Designing a minibinder against an ArnR1-like winged helix-turn-helix protein

The target is an ArnR1-like winged helix-turn-helix domain-containing protein from a candidate division NC10 bacterium.

Target sequence: MGDLLSDARQLRQKLHRLEVLLEIEKGPPTPGWLAGKSPADVERPAAIKRLLDTGLIEPAPAPQHYRVTPDGWEFLQTLRARVGGSGGLDWTRVDEIDFTKL

Starting binder sequence: NNNKPEDEKFSKEARELLEIIDFLKEAPKLLKKLSIKELKELLKEYEEARKNADKDSIYQRLVSIVVRIIKKVLKEKEAQQ

No experimental data stand behind the structures or binding outcomes described here; all are computed predictions.

The first candidate carries L24Q and Y46H. In the starting binder, Leu24 rests on target Phe99, while Tyr46 lies against target Arg12 and hydrogen-bonds to the backbone of Ala8 and Arg12. The model indicates severely impaired binding, so the starting design remains the current lead. The candidate cannot be placed reliably on the target, leaving no contacts to show which edit matters more.

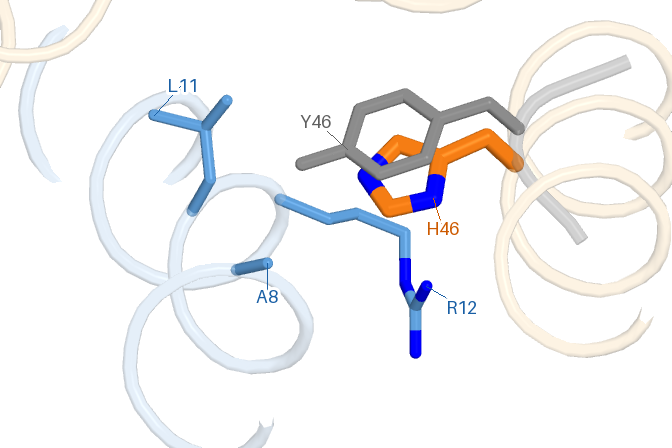
Y46H near target Ala8, Leu11 and Arg12, with the old side chain in gray, the new one in orange and target residues in blue. These views use one predicted model apiece and draw its polar contacts as dashes; a bond that most other predictions lack is treated as absent in the text.

S11P and I65V change binder Ser11, a loop residue that grazes target Thr54, and binder Ile65, which meets target Val94, Asp95 and Phe99 from helix 4. The pair yields a binder predicted to grip more firmly, and it becomes the current lead. Val65 keeps the Asp95 and Phe99 contacts, Pro11 still only grazes Thr54, and binder Glu13 gains a backbone hydrogen bond to target Arg17. Proline may steady the loop before helix 2, though neither edit is tested alone.

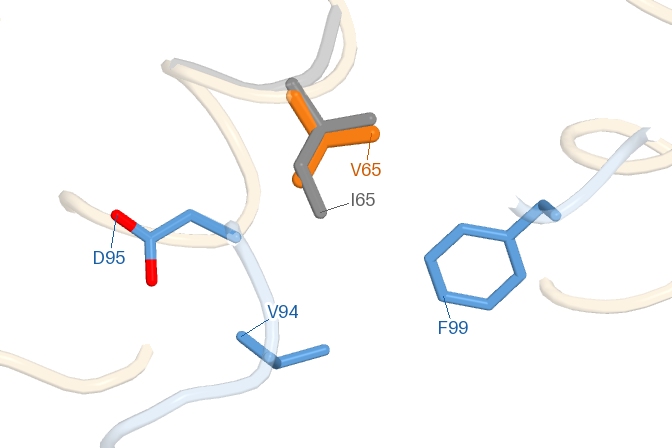
I65V beside target Val94, Asp95 and Phe99.

F10V and I21Q replace binder Phe10, which lies against target Glu74, Phe75 and Thr78, and binder Ile21, which contacts target Leu79, Arg82, Val83 and Phe99. This candidate is expected to bind far less strongly than the current lead. The binder shifts, Val10 makes no lasting contact, and Gln21 keeps only Phe99. A smaller side chain and a polar one probably cover this largely hydrophobic surface poorly.

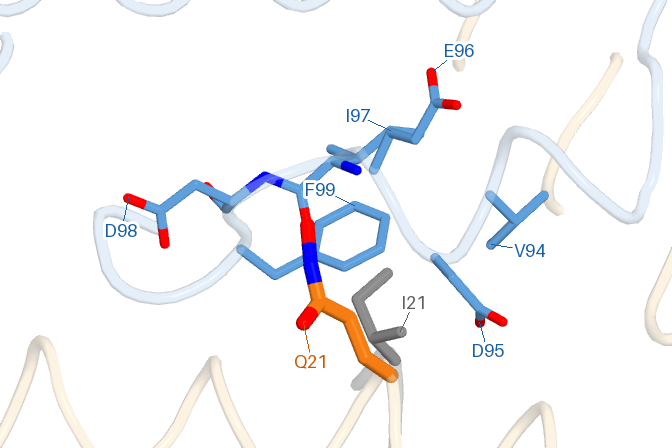
I21Q near target Val94 through Phe99, with the old binder laid onto the new pose.

L62I and R68I both fall in helix 4, where binder Leu62 touches target Leu15, Leu18 and Val94, and binder Arg68 hydrogen-bonds to the target backbone at Asp95 and Ile97. The candidate is modelled as a worse binder than the current lead. Ile62 reaches only Leu15, and Ile68 has no stable partner. Altered branching may spoil the fit at 62, and an isoleucine side chain cannot replace arginine's hydrogen bonds.

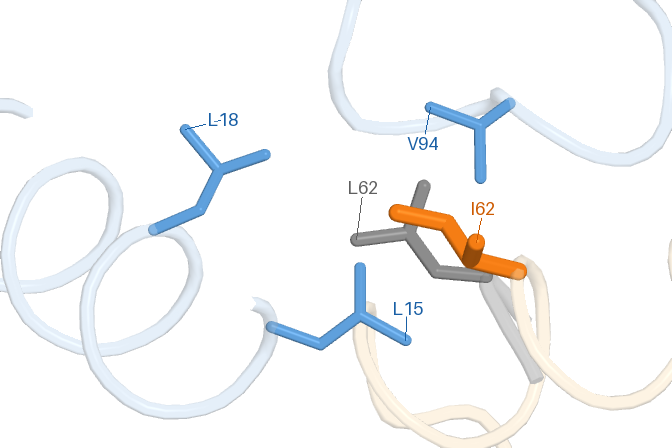
L62I among target Leu15, Leu18 and Val94.

D54W and I58V alter binder Asp54, a loop residue salt-bridged to target Arg44, and binder Ile58, which contacts target Glu19, Leu22, Glu23 and Trp91. With these edits, the prediction is looser binding. Trp54 lies on target Gly32 and Trp33 and hydrogen-bonds to Ser38 and Asp41, but the salt bridge is gone, and Val58 no longer reaches Glu23. The new contacts apparently do not repay the losses.

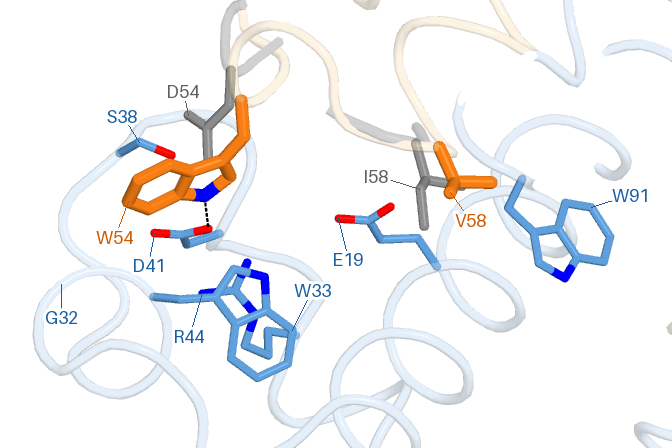
D54W and I58V with target Glu19, Trp33, Ser38, Asp41, Arg44 and Trp91.

The next candidate combines L18V and N52W. Binder Leu18, in helix 2, sits against target Phe75, Thr78 and Leu79, whereas binder Asn52 has no persistent contact. The computed verdict is impaired binding. Val18 touches target Phe75 and Arg82 but loses Thr78 and Leu79, and Trp52 remains unengaged. Valine may be too short for this site, although an indirect effect of Trp52 is possible.

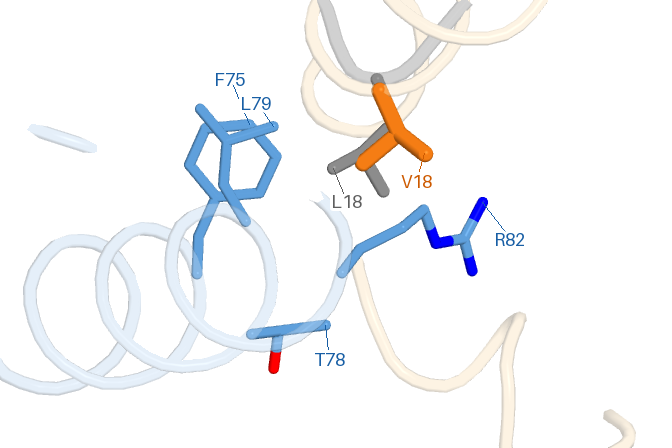
L18V against target Phe75, Thr78, Leu79 and Arg82.

E13R and E41L replace two binder glutamates. Glu13 forms a salt bridge with target Arg50, touches Thr54 and makes a backbone hydrogen bond to Arg17, while Glu41 pairs with target Arg9. The model indicates essentially unaltered binding, and the current lead is kept. Arg13 now sits near the like-charged Arg50, and Leu41 only brushes Arg9. The contacts do not explain this tolerance; perhaps these salt bridges contribute little.

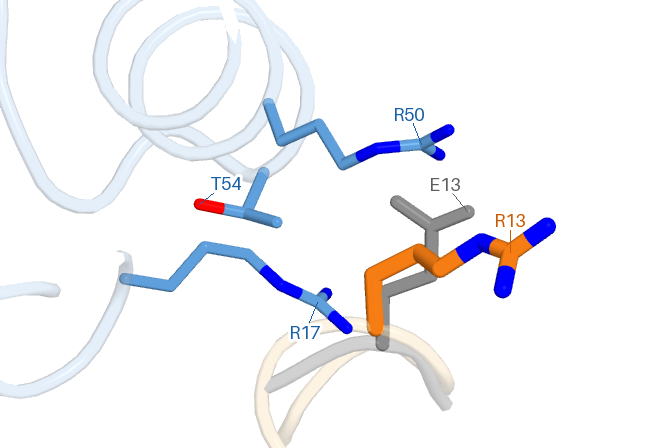
E13R near target Arg17, Arg50 and Thr54.

E13R is next paired with L17Y, where binder Leu17 in helix 2 contacts target Arg17 and Phe75. The resulting binder is predicted to grip less firmly than the current lead. Tyr17 keeps both partners and adds target Leu56, and Arg13 touches target Thr54, but binder Lys25 loses its hydrogen bond to the backbone of target Arg82. Since E13R is tolerated alongside E41L, the bulkier tyrosine is the likelier cause.

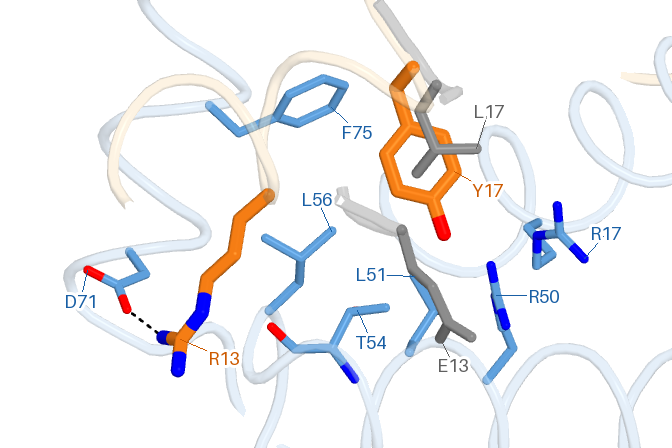
L17Y and E13R with target Arg17, Arg50, Thr54, Leu56 and Phe75.

L18F and K25E change binder Leu18, on target Phe75, Thr78 and Leu79, and binder Lys25, which touches target Leu102 and bonds to the Arg82 backbone. This candidate is expected to bind less strongly. Phe18 retains leucine's partners and adds Arg82, but Glu25 lacks the hydrogen bond, and binder Ile21 loses target Arg82 and Phe99. Crowding by the ring, the charge reversal, or both may be responsible.

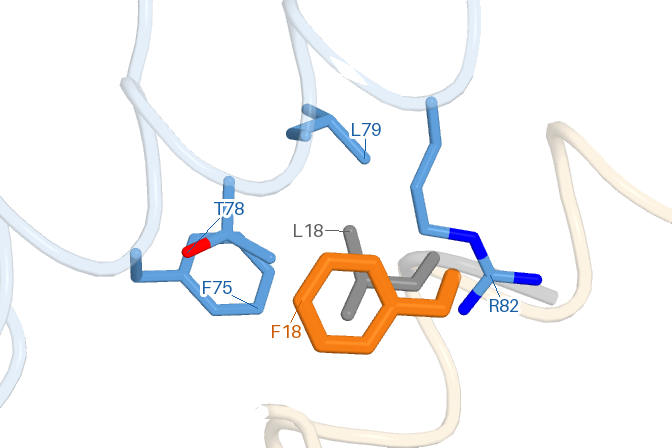
L18F beside target Phe75, Thr78, Leu79 and Arg82.

L18Y replaces the same leucine, together with L31S at binder Leu31, which only skims target Leu4. The candidate is modelled as a far worse binder than the current lead. Tyr18 trades target Phe75, Thr78 and Leu79 for Arg82 alone, Ser31 makes no lasting contact, and binder Asp7 loses its salt bridge to Arg82. A large, hydroxyl-bearing ring plausibly fits poorly here, while serine may also weaken helix 2.

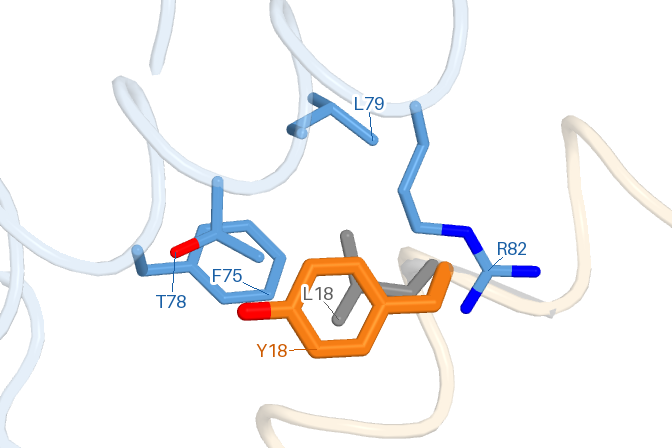
L18Y with target Phe75, Thr78, Leu79 and Arg82.

E45A and V66Y alter binder Glu45, which leans on and pairs with target Arg9 from helix 3, and binder Val66, in slight contact with target Leu11. With both introduced, the prediction is much looser binding. Ala45 disengages, Tyr66 meets target Leu4, and the binder shifts, losing contacts at target Thr54 and Leu56. The lost salt bridge or tyrosine's bulk could drive the movement.

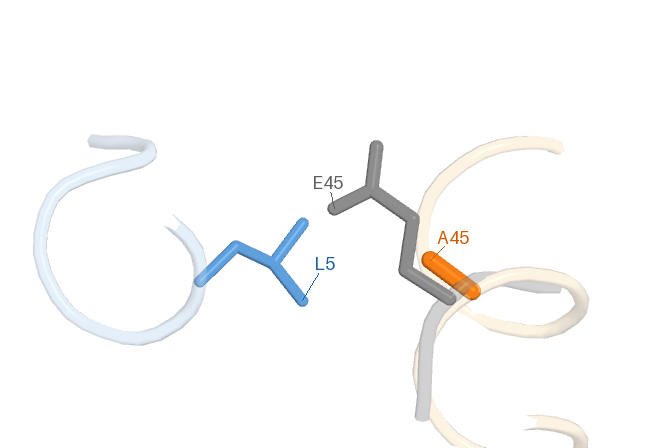
E45A near target Leu5, with the old binder laid onto the new pose.

I20F and V66M change binder Ile20, nestled among target Leu11, Lys14, Leu15 and Leu18, and again Val66, at the edge of Leu11. The computed verdict is weaker binding. Phe20 keeps only Leu11 and Leu15, while Met66 stays as marginal as valine. The flat ring probably suits this site less well than isoleucine, though a larger residue at 66 might disturb the binder's own packing.

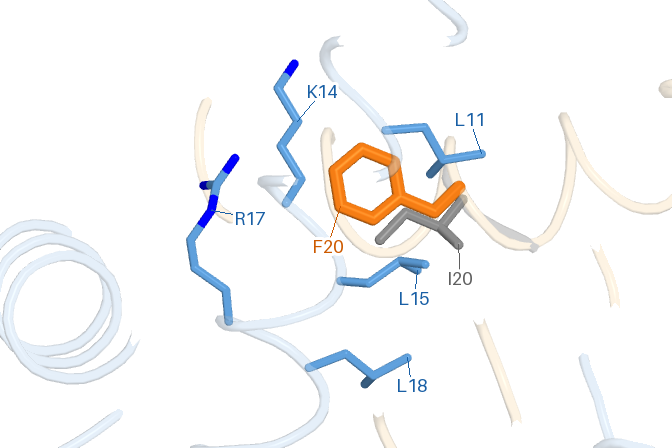
I20F among target Leu11, Lys14, Leu15, Arg17 and Leu18.

P11T and L18Q replace binder Pro11, which grazes target Thr54, and binder Leu18, on target Phe75, Thr78 and Leu79. The model indicates greatly impaired binding. The binder moves, Thr11 has no stable contact, and Gln18 hydrogen-bonds to target Arg82 instead of covering the hydrophobic patch. Together, the variants at 18 suggest a need for leucine's shape and nonpolar character, although each comes with a second edit.

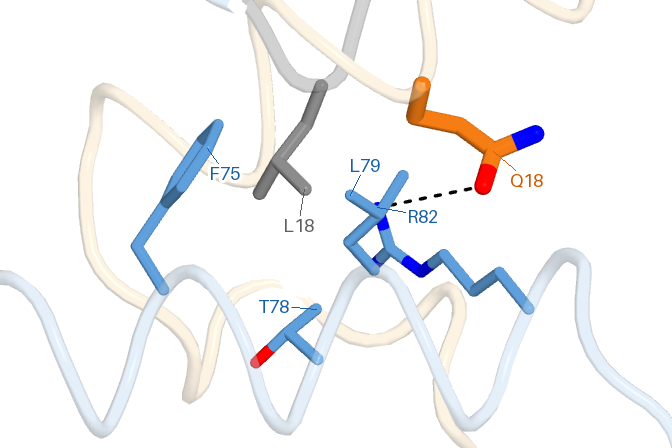
L18Q near target Phe75, Thr78, Leu79 and Arg82.

F10W and D54E enlarge two binder loop residues: Phe10, on target Glu74, Phe75 and Thr78, and Asp54, paired with target Arg44. They yield a binder predicted to grip more firmly, which becomes the current lead. Trp10 keeps Glu74 and Phe75 and exchanges Thr78 for target Leu56 and Asp71. Glu54 retains the salt bridge and adds a hydrogen bond to target Trp33, despite lying near the target's acidic Glu19 and Asp41. The broader ring and the longer acidic side chain may both help.

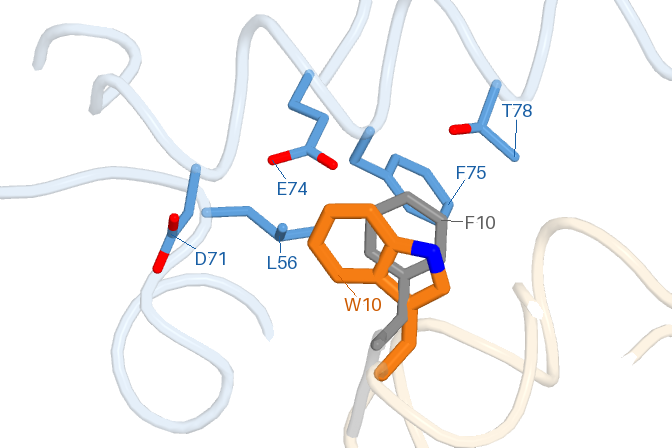
F10W with target Leu56, Asp71, Glu74, Phe75 and Thr78.

A14Y and L34I alter binder Ala14, which fits against target Thr54, Leu56 and Phe75, and binder Leu34, a loop residue on target Leu4 and Leu5. This candidate is expected to bind less strongly than the current lead. Tyr14 keeps alanine's partners and bonds to the Thr54 backbone, but binder Trp10 loses Leu56, and Ile34 loses Leu5. Tyrosine may be pushing the neighbouring loop aside.

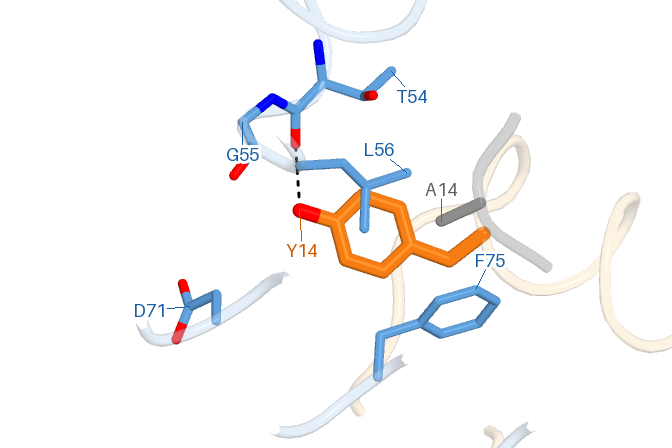
A14Y beside target Thr54, Gly55, Leu56, Asp71 and Phe75.

D7A and V63R change binder Asp7, salt-bridged to target Arg82 from helix 1, and binder Val63, which lightly touches target Leu15 from helix 4. The candidate is modelled as a far worse binder than the current lead. Ala7 disengages, although binder Glu6 takes up a salt bridge with Arg82, and Arg63 pairs with target Glu19. These contacts do not readily explain so large a drop; a long, charged residue may fit poorly beside Leu15.

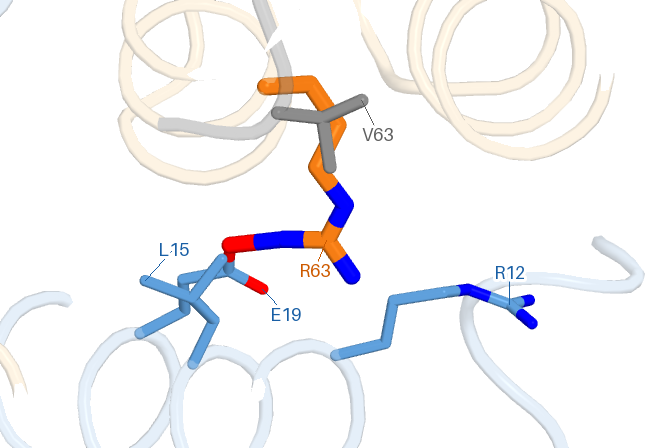
V63R near target Arg12, Leu15 and Glu19.

The best design overall carries F10W, S11P, D54E and I65V. It is predicted to bind far better than the starting design, with a confidently modelled interface.

Final binder sequence: NNNKPEDEKWPKEARELLEIIDFLKEAPKLLKKLSIKELKELLKEYEEARKNAEKDSIYQRLVSVVVRIIKKVLKEKEAQQ

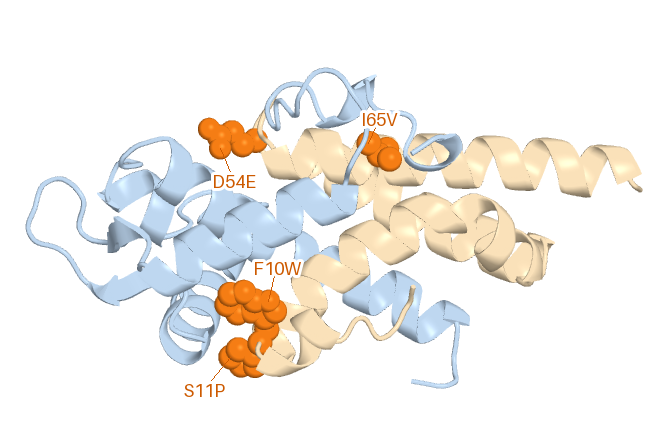
The final complex, with the target in pale blue, the binder in pale orange and side chains that differ from the start as orange spheres.

For this target, the predictions favor closely fitted aliphatic side chains at the centre of the interface, though paired edits make each preference an inference. Binder Leu17, Leu18 and Ile21 cover the target surface around Phe75, Leu79 and Val83, while binder Ile20, Ile58 and Leu62 line the target helix from Leu11 to Leu22. Binder position 14 appears best kept small, leaving room for a large aromatic at 10 followed by proline, and valine suffices at 65.

Around this centre, the predictions favor an acidic residue at binder position 54 for target Arg44, and keeping the binder's Asp7, Lys25, Glu45, Tyr46 and Arg68 for their salt bridges or hydrogen bonds to the target backbone. Binder positions 13 and 41 seem more permissive. The changes to avoid are polar residues in the hydrophobic centre, shortened or differently branched versions of its leucines, aromatics at binder positions 14, 17, 18 and 20, and larger residues at 63 and 66. An added contact is a poor guide to predicted binding when neighbouring residues lose theirs.